# Shaping a minibinder against a Nitrosospira phosphatase

The target is a protein tyrosine phosphatase from an unclassified Nitrosospira, possibly just one domain of it, and the binder is a three-helix protein of 79 residues. Every structure and outcome here comes from a predictive model rather than a measurement, and real binding may differ.

Target sequence: MRQFLAPINRRFGTYRGLIRLGLAHAEYRSGRLRPFMRHDLGHVNRLVFVCQGNICRSSFADHLARSLGIPSVSFGLATTTGMRADPTAMKTSLQFGVNLKSHQVTDIGDFQFHGGDLLLAMEIRQARKLISLSLPDEVHVGLLGSWSKPRRLHIHDPFSLSDDYFVTCFQVIETAVKQLCAEYAAAKGMEIKVDV

Starting design: DEDDEEFYEIFLAFLKAFGITGFSEKAAQKIAQKFLKLFEKFSKIISDADDEELDKEDDILLEFFRDFLRDEYRLYRRR

The binder lies across a mostly helical site near the target's N terminus. From helix 1, binder Ile10, Ala13 and Phe14 cover a hydrophobic strip that includes target Phe12, Leu18, Ile19 and Leu21. Helix 2 sets binder Phe39 against target Gly22 and Leu23, while helix 3 offers aspartates to target Arg16 and Arg20.

Each variant is made from, and compared with, the best design so far, called the working design. All changes are in the binder.

## 1. Ala13Met, Phe14Trp and Phe39Ile

These changes seem to diminish predicted affinity sharply, leaving no reliable pose. Originally Ala13 meets target Phe12 and Leu18, Phe14 meets target Leu18 and Ile19, and Phe39 covers target Gly22 and Leu23. The replacements are all hydrophobic, so shape is the likelier problem.

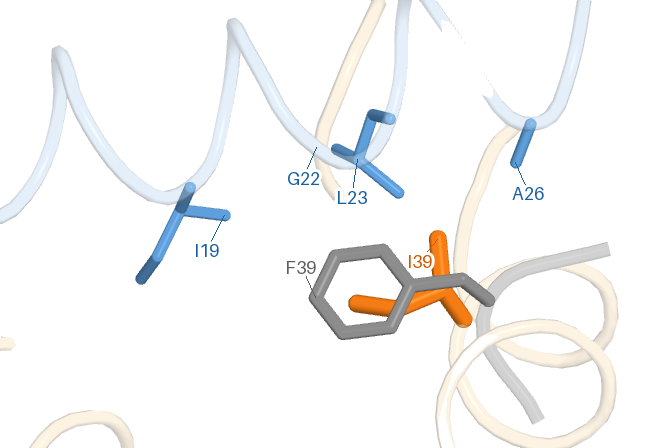
Phe39Ile beside target Ile19, Gly22, Leu23 and Ala26, with the old side chain gray, the new one orange and target residues blue. Each close-up shows one of several predicted models, with close polar atoms joined by dashes; the text goes by what most predictions agree on, which may be fewer bonds.

## 2. Ile10Leu, Ala13Ile and Ser43Gln

Predicted affinity after these changes stands far below that of the working design, and the binder's placement is uncertain. Ile10 had rested on target Leu21, Gly22 and His25, and Ser43 had hydrogen-bonded to target Arg32. Extra bulk at 13 or 43 could keep the helices from settling.

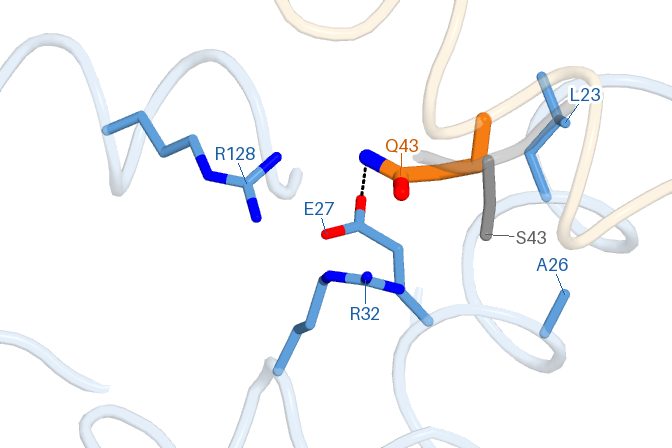
Ser43Gln near target Leu23, Ala26, Glu27 and Arg32.

## 3. Ser43Gln and Asp59Met

The computed outcome for engagement of the target is a large loss. Gln43 still touches target Glu27 but lacks serine's hydrogen bonds to target Arg32. Met59 leans on target Tyr15, giving up aspartate's hydrogen bond there and its salt bridge to target Arg16. Accommodating the longer side chains may matter more than losing those bonds.

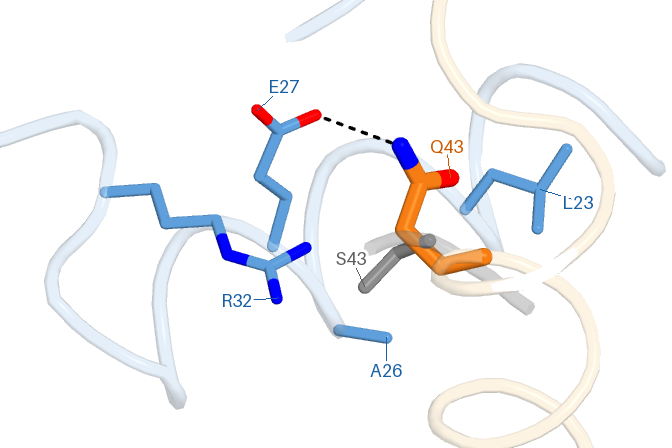
Ser43Gln with target Leu23, Ala26, Glu27 and Arg32.

## 4. Phe7Asn and Ile10Asn

Calculations indicate that this pair strongly disfavors complex formation, and no dependable pose emerges. Phe7 only grazed target Gly22, whereas Ile10 sat in the hydrophobic strip. A polar amide is costly to bury there, and asparagine is also a poor helix former.

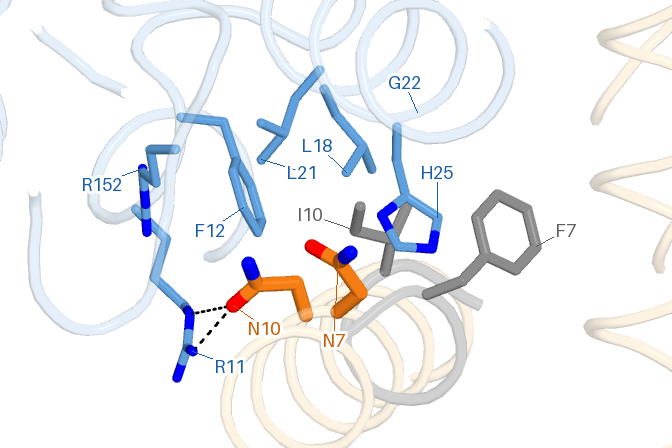
Ile10Asn and Phe7Asn near target Leu18, Leu21, Gly22 and His25.

## 5. Phe7Gln and Asp51His

Within the binder, these changes decrease predicted affinity. Gln7 reaches target Arg29, while His51, like the aspartate before it, only skims target Arg125. New salt bridges appear elsewhere, but binder Leu36 leaves target Arg29 and binder Leu62 leaves target Ile19. The added ion pairs may not repay the lost packing.

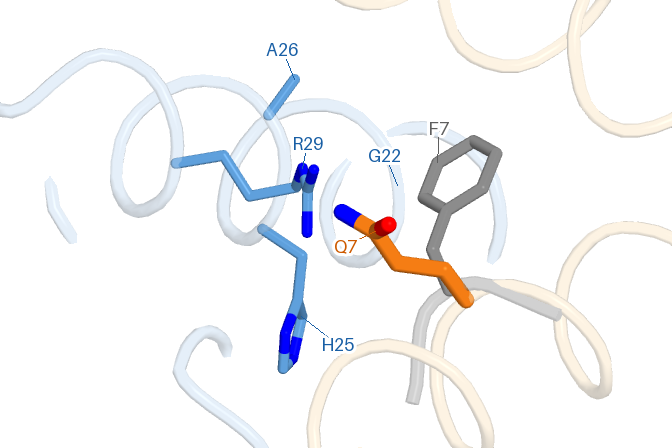
Phe7Gln with target Gly22, His25, Ala26 and Arg29.

## 6. Asp3Ala and Glu40Gln

This pair seems to enhance predicted affinity and becomes the working design. Ala3 rests on target Tyr28, giving up a backbone hydrogen bond to target Arg29 and a salt bridge to target Arg151. Gln40 keeps its contact with target Ala26 and adds a hydrogen bond to target Ser30. Binder Phe7, Leu54 and Leu61 also gain packing. Neutral side chains are cheaper to strip of water than carboxylates, which may allow a closer fit.

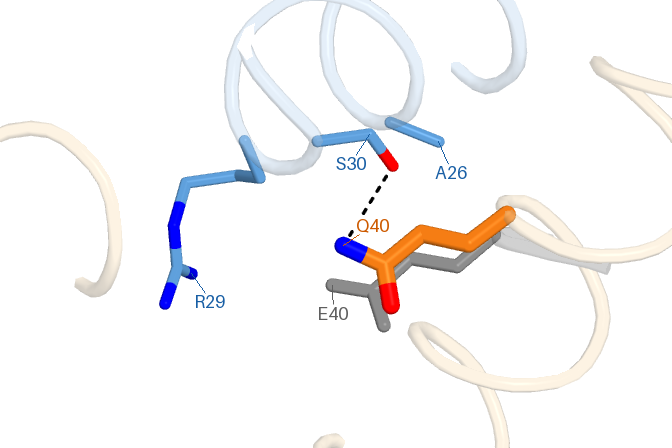
Glu40Gln with target Ala26, Arg29 and Ser30.

## 7. Ala3Asp and Leu61Pro

Expected affinity after these changes stands far below that of the working design. Asp3 recovers its bonds to target Arg29 and Arg151, but Pro61 loses leucine's contact with target Ile19. Proline lacks the backbone NH that a helix relies on, and a distorted helix 3 could explain why binder Asp51 and Leu54 also lose interactions.

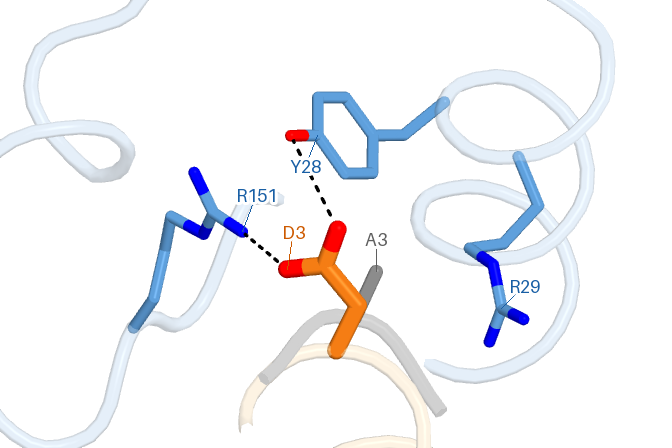
Ala3Asp with target Tyr28, Arg29 and Arg151.

## 8. Gln40Asn and Phe65Arg

The modelled outcome is a large loss, with no trustworthy pose. Asparagine is shorter than glutamine and may not reach target Ala26 and Ser30. Phe65 had no lasting target contact, but arginine there could disturb the binder's own packing or repel this arginine-rich surface.

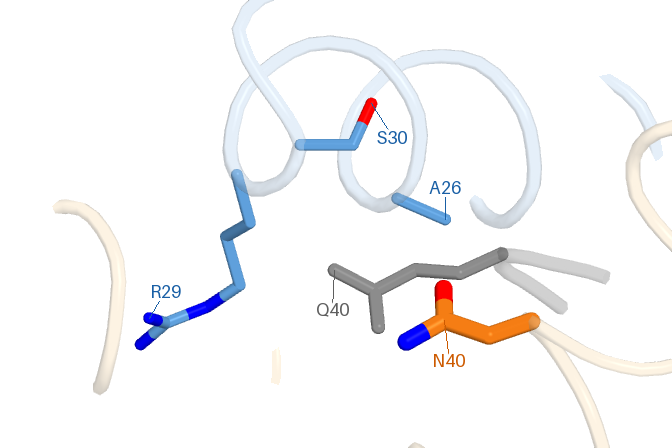
Gln40Asn with target Ala26, Arg29 and Ser30.

## 9. Ala3Pro and Asp55Tyr

Calculations indicate that these changes disfavor complex formation. Pro3 touches target Tyr28 just as alanine does. Tyr55 still lies against target Arg16 but cannot form aspartate's salt bridge, and the bridge from binder Asp51 to target Arg125 disappears too. Weaker charge pairing is a plausible cause.

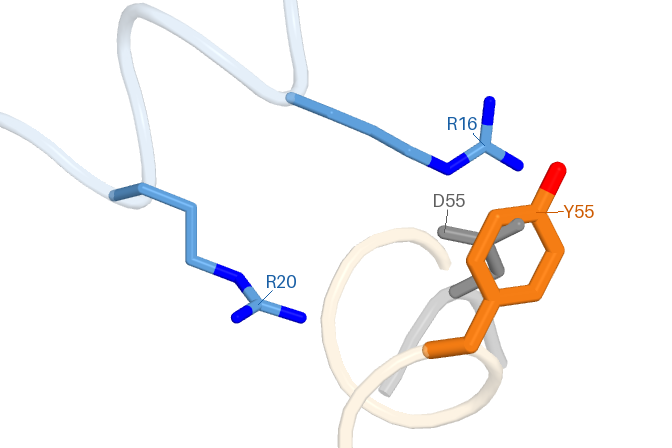
Asp55Tyr with target Arg16 and Arg20.

## 10. Ile10Ala and Leu62Val

These changes greatly decrease predicted affinity, and the model cannot place the binder with confidence. Ile10 had covered target Leu21, Gly22 and His25, and Leu62 target Tyr15 and Ile19. Shortening both probably leaves gaps in the hydrophobic contact.

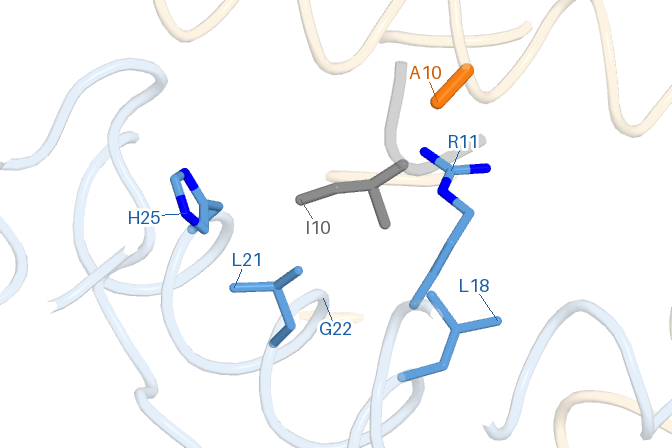
Ile10Ala, laid onto the earlier design's pose, near target Leu18, Leu21, Gly22 and His25.

## 11. Phe18Gln, Phe39Gly and Glu63Gln

This set seems to diminish predicted affinity severely, again without a credible pose. Of the original residues, only Phe39 held steady contact with the target, over Gly22 and Leu23. Glycine removes that cover and loosens the helix, although losing Phe18 might also harm the binder's fold.

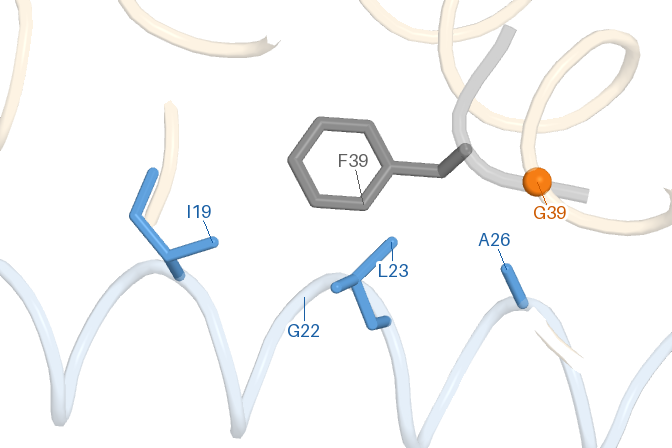
Phe39Gly with target Ile19, Gly22, Leu23 and Ala26.

## 12. Glu2Asn, Ala13Leu and Leu61Ala

Computed affinity after these changes stands far below that of the working design. Position 2 stays clear of the target, and Ala61 keeps only a faint touch on target Ile19. Leu13 meets target Phe12 but, unlike alanine, misses target Leu18. Binder Phe7 and Ile10 both leave target Gly22, suggesting that the larger residue displaces helix 1.

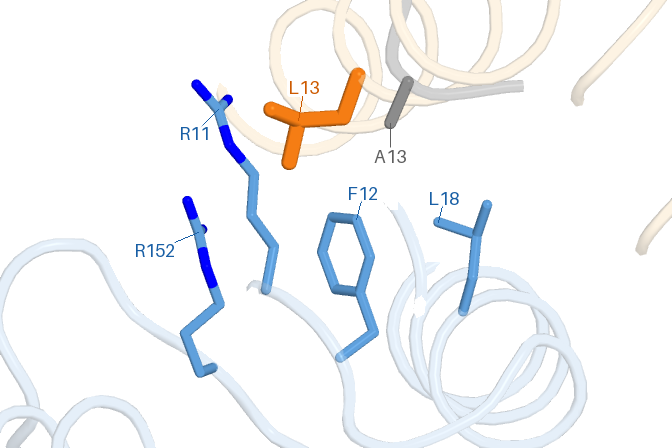
Ala13Leu near target Arg11, Phe12 and Leu18.

## 13. Leu54Gln and Asp58Leu

The predicted outcome for engagement of the target is an improvement, and both changes carry forward. Gln54 trades packing on target Arg20 and Arg125 for a hydrogen bond to target Arg20. Leu58 gives up a salt bridge to that arginine but packs against target Arg16, Ile19 and Arg20. Binder Ser47 also gains a hydrogen bond to target Arg32.

Arginine has a hydrocarbon stem as well as a charged tip. This pair may succeed by putting leucine against the stems and glutamine at a tip.

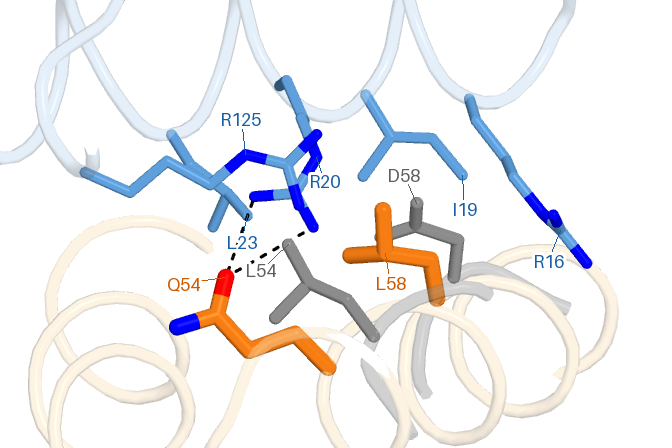
Asp58Leu and Leu54Gln with target Arg16, Ile19, Arg20 and Arg125.

## 14. Ala13Leu and Phe39Thr

Calculations indicate that this pair disfavors complex formation. Leu13 again touches target Phe12 and misses target Leu18. Thr39 reaches target Leu23 and Ala26 but leaves target Gly22 without the ring's cover. Glycine has no side chain, so it leaves a hollow that phenylalanine presumably fills better.

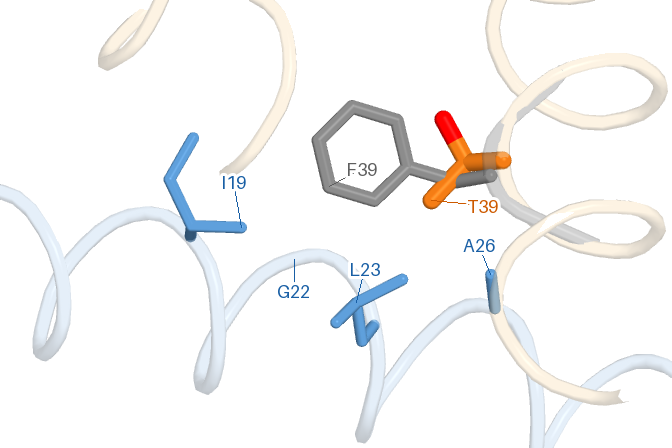
Phe39Thr with target Ile19, Gly22, Leu23 and Ala26.

## 15. Asp1Ser, Ser43Ala and Leu62Trp

These changes increase predicted affinity and enter the working design together. Position 1 has no steady target contact before or after. Ala43 keeps serine's packing on target Leu23 and Glu27 and is a better helix former. Trp62 retains target Tyr15 and Ile19 and extends to target Leu5. That broader hydrophobic contact is a likely contributor, though it is not tested alone.

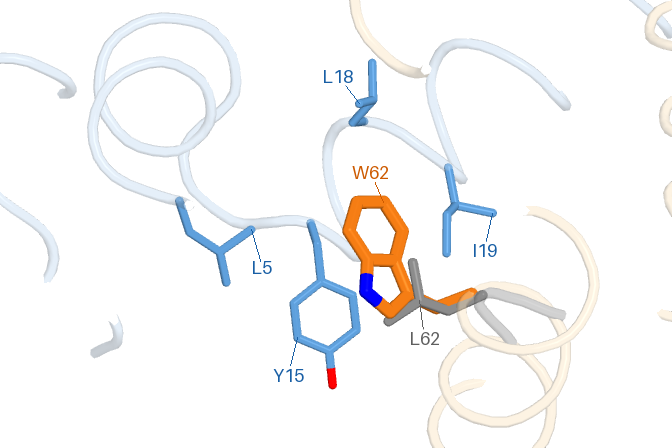
Leu62Trp with target Leu5, Tyr15, Leu18 and Ile19.

## 16. Phe14Trp, Gln54Arg and Phe65Tyr

This set seems to diminish predicted affinity greatly. Arg54 replaces the hydrogen bond to target Arg20 with a positive charge close to both it and target Arg125. Trp14 keeps target Leu18 and Ile19, while Tyr65 loses a marginal contact with the latter. Binder Phe7 and Ile10 also leave target Gly22, so crowding of helix 1 may add to the repulsion.

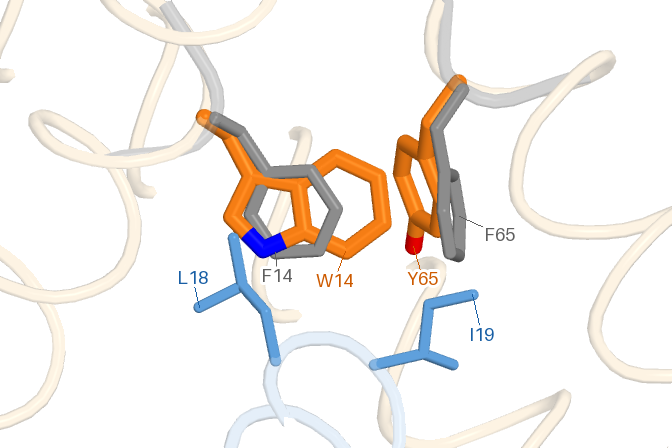
Phe14Trp and Phe65Tyr with target Leu18 and Ile19.

## 17. Ile10Leu, Phe39Tyr and Asp55Gly

Modelled affinity after these changes stands below that of the working design. Leu10 gains target Phe12 but loses target Gly22. Tyr39 still covers target Gly22 and Leu23 and adds a hydrogen bond to the backbone of target Ile19. Gly55 forfeits the salt bridge to target Arg20 and scarcely reaches target Arg16. These losses may outweigh the new bond.

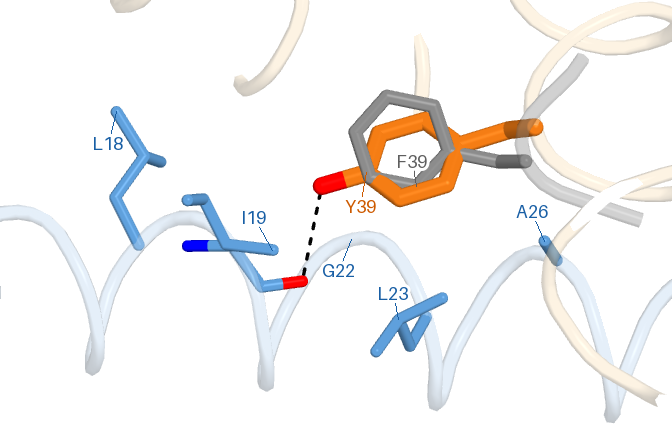
Phe39Tyr with target Ile19, Gly22, Leu23 and Ala26.

## 18. Glu6Asp, Phe42Leu and Asp59Pro

The expected outcome is essentially no change, so the working design stays. Asp6 keeps the salt bridge to target Arg151 but loses a hydrogen bond to target His25. Position 42 remains at the fringe of target Leu23. Pro59 drops the bonds to target Tyr15 and Arg16, perhaps offset by new salt bridges from binder Glu2 to target Arg151 and binder Asp55 to target Arg125. The contacts do not explain why the helix tolerates proline here.

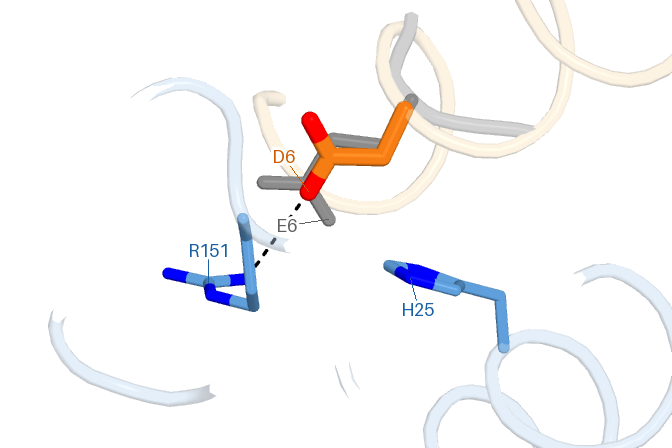
Glu6Asp with target His25 and Arg151.

## What this target wants from a binder

The best design is variant 15, which carries Asp1Ser, Asp3Ala, Glu40Gln, Ser43Ala, Leu54Gln, Asp58Leu and Leu62Trp. It is predicted to bind far better than the starting design, with a confidently modelled interface.

Final design: SEADEEFYEIFLAFLKAFGITGFSEKAAQKIAQKFLKLFQKFAKIISDADDEEQDKELDILWEFFRDFLRDEYRLYRRR

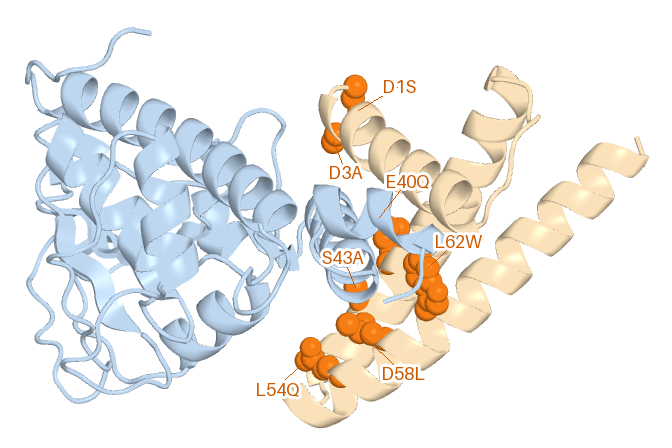
The final complex, with the target pale blue, the binder pale orange and side chains that differ from the start as orange spheres.

Every variant combines changes, so preferences at single positions are inferences. The predictions favor a closely fitted hydrophobic center, with binder Ile10 and Phe39 over target Gly22, Phe14 on target Leu18 and Ile19, and a small alanine at 13. Along helix 3 they favor leucine at 58, against target Ile19 and the arginine stems, and tryptophan at 62, reaching target Leu5.

At the rim, they favor alanine at binder positions 3 and 43, glutamine at 40 and 54, and acids at 6 and 55 facing target Arg151 and Arg20. Not every salt bridge needs keeping, since those from positions 3, 58 and 59 are given up in variants that improve or hold level.

The predictions argue against enlarging binder positions 13, 14 or 43, shrinking 10 or 39, making 7 or 10 polar, placing proline at 61, and bringing positive charge up to the target's arginines.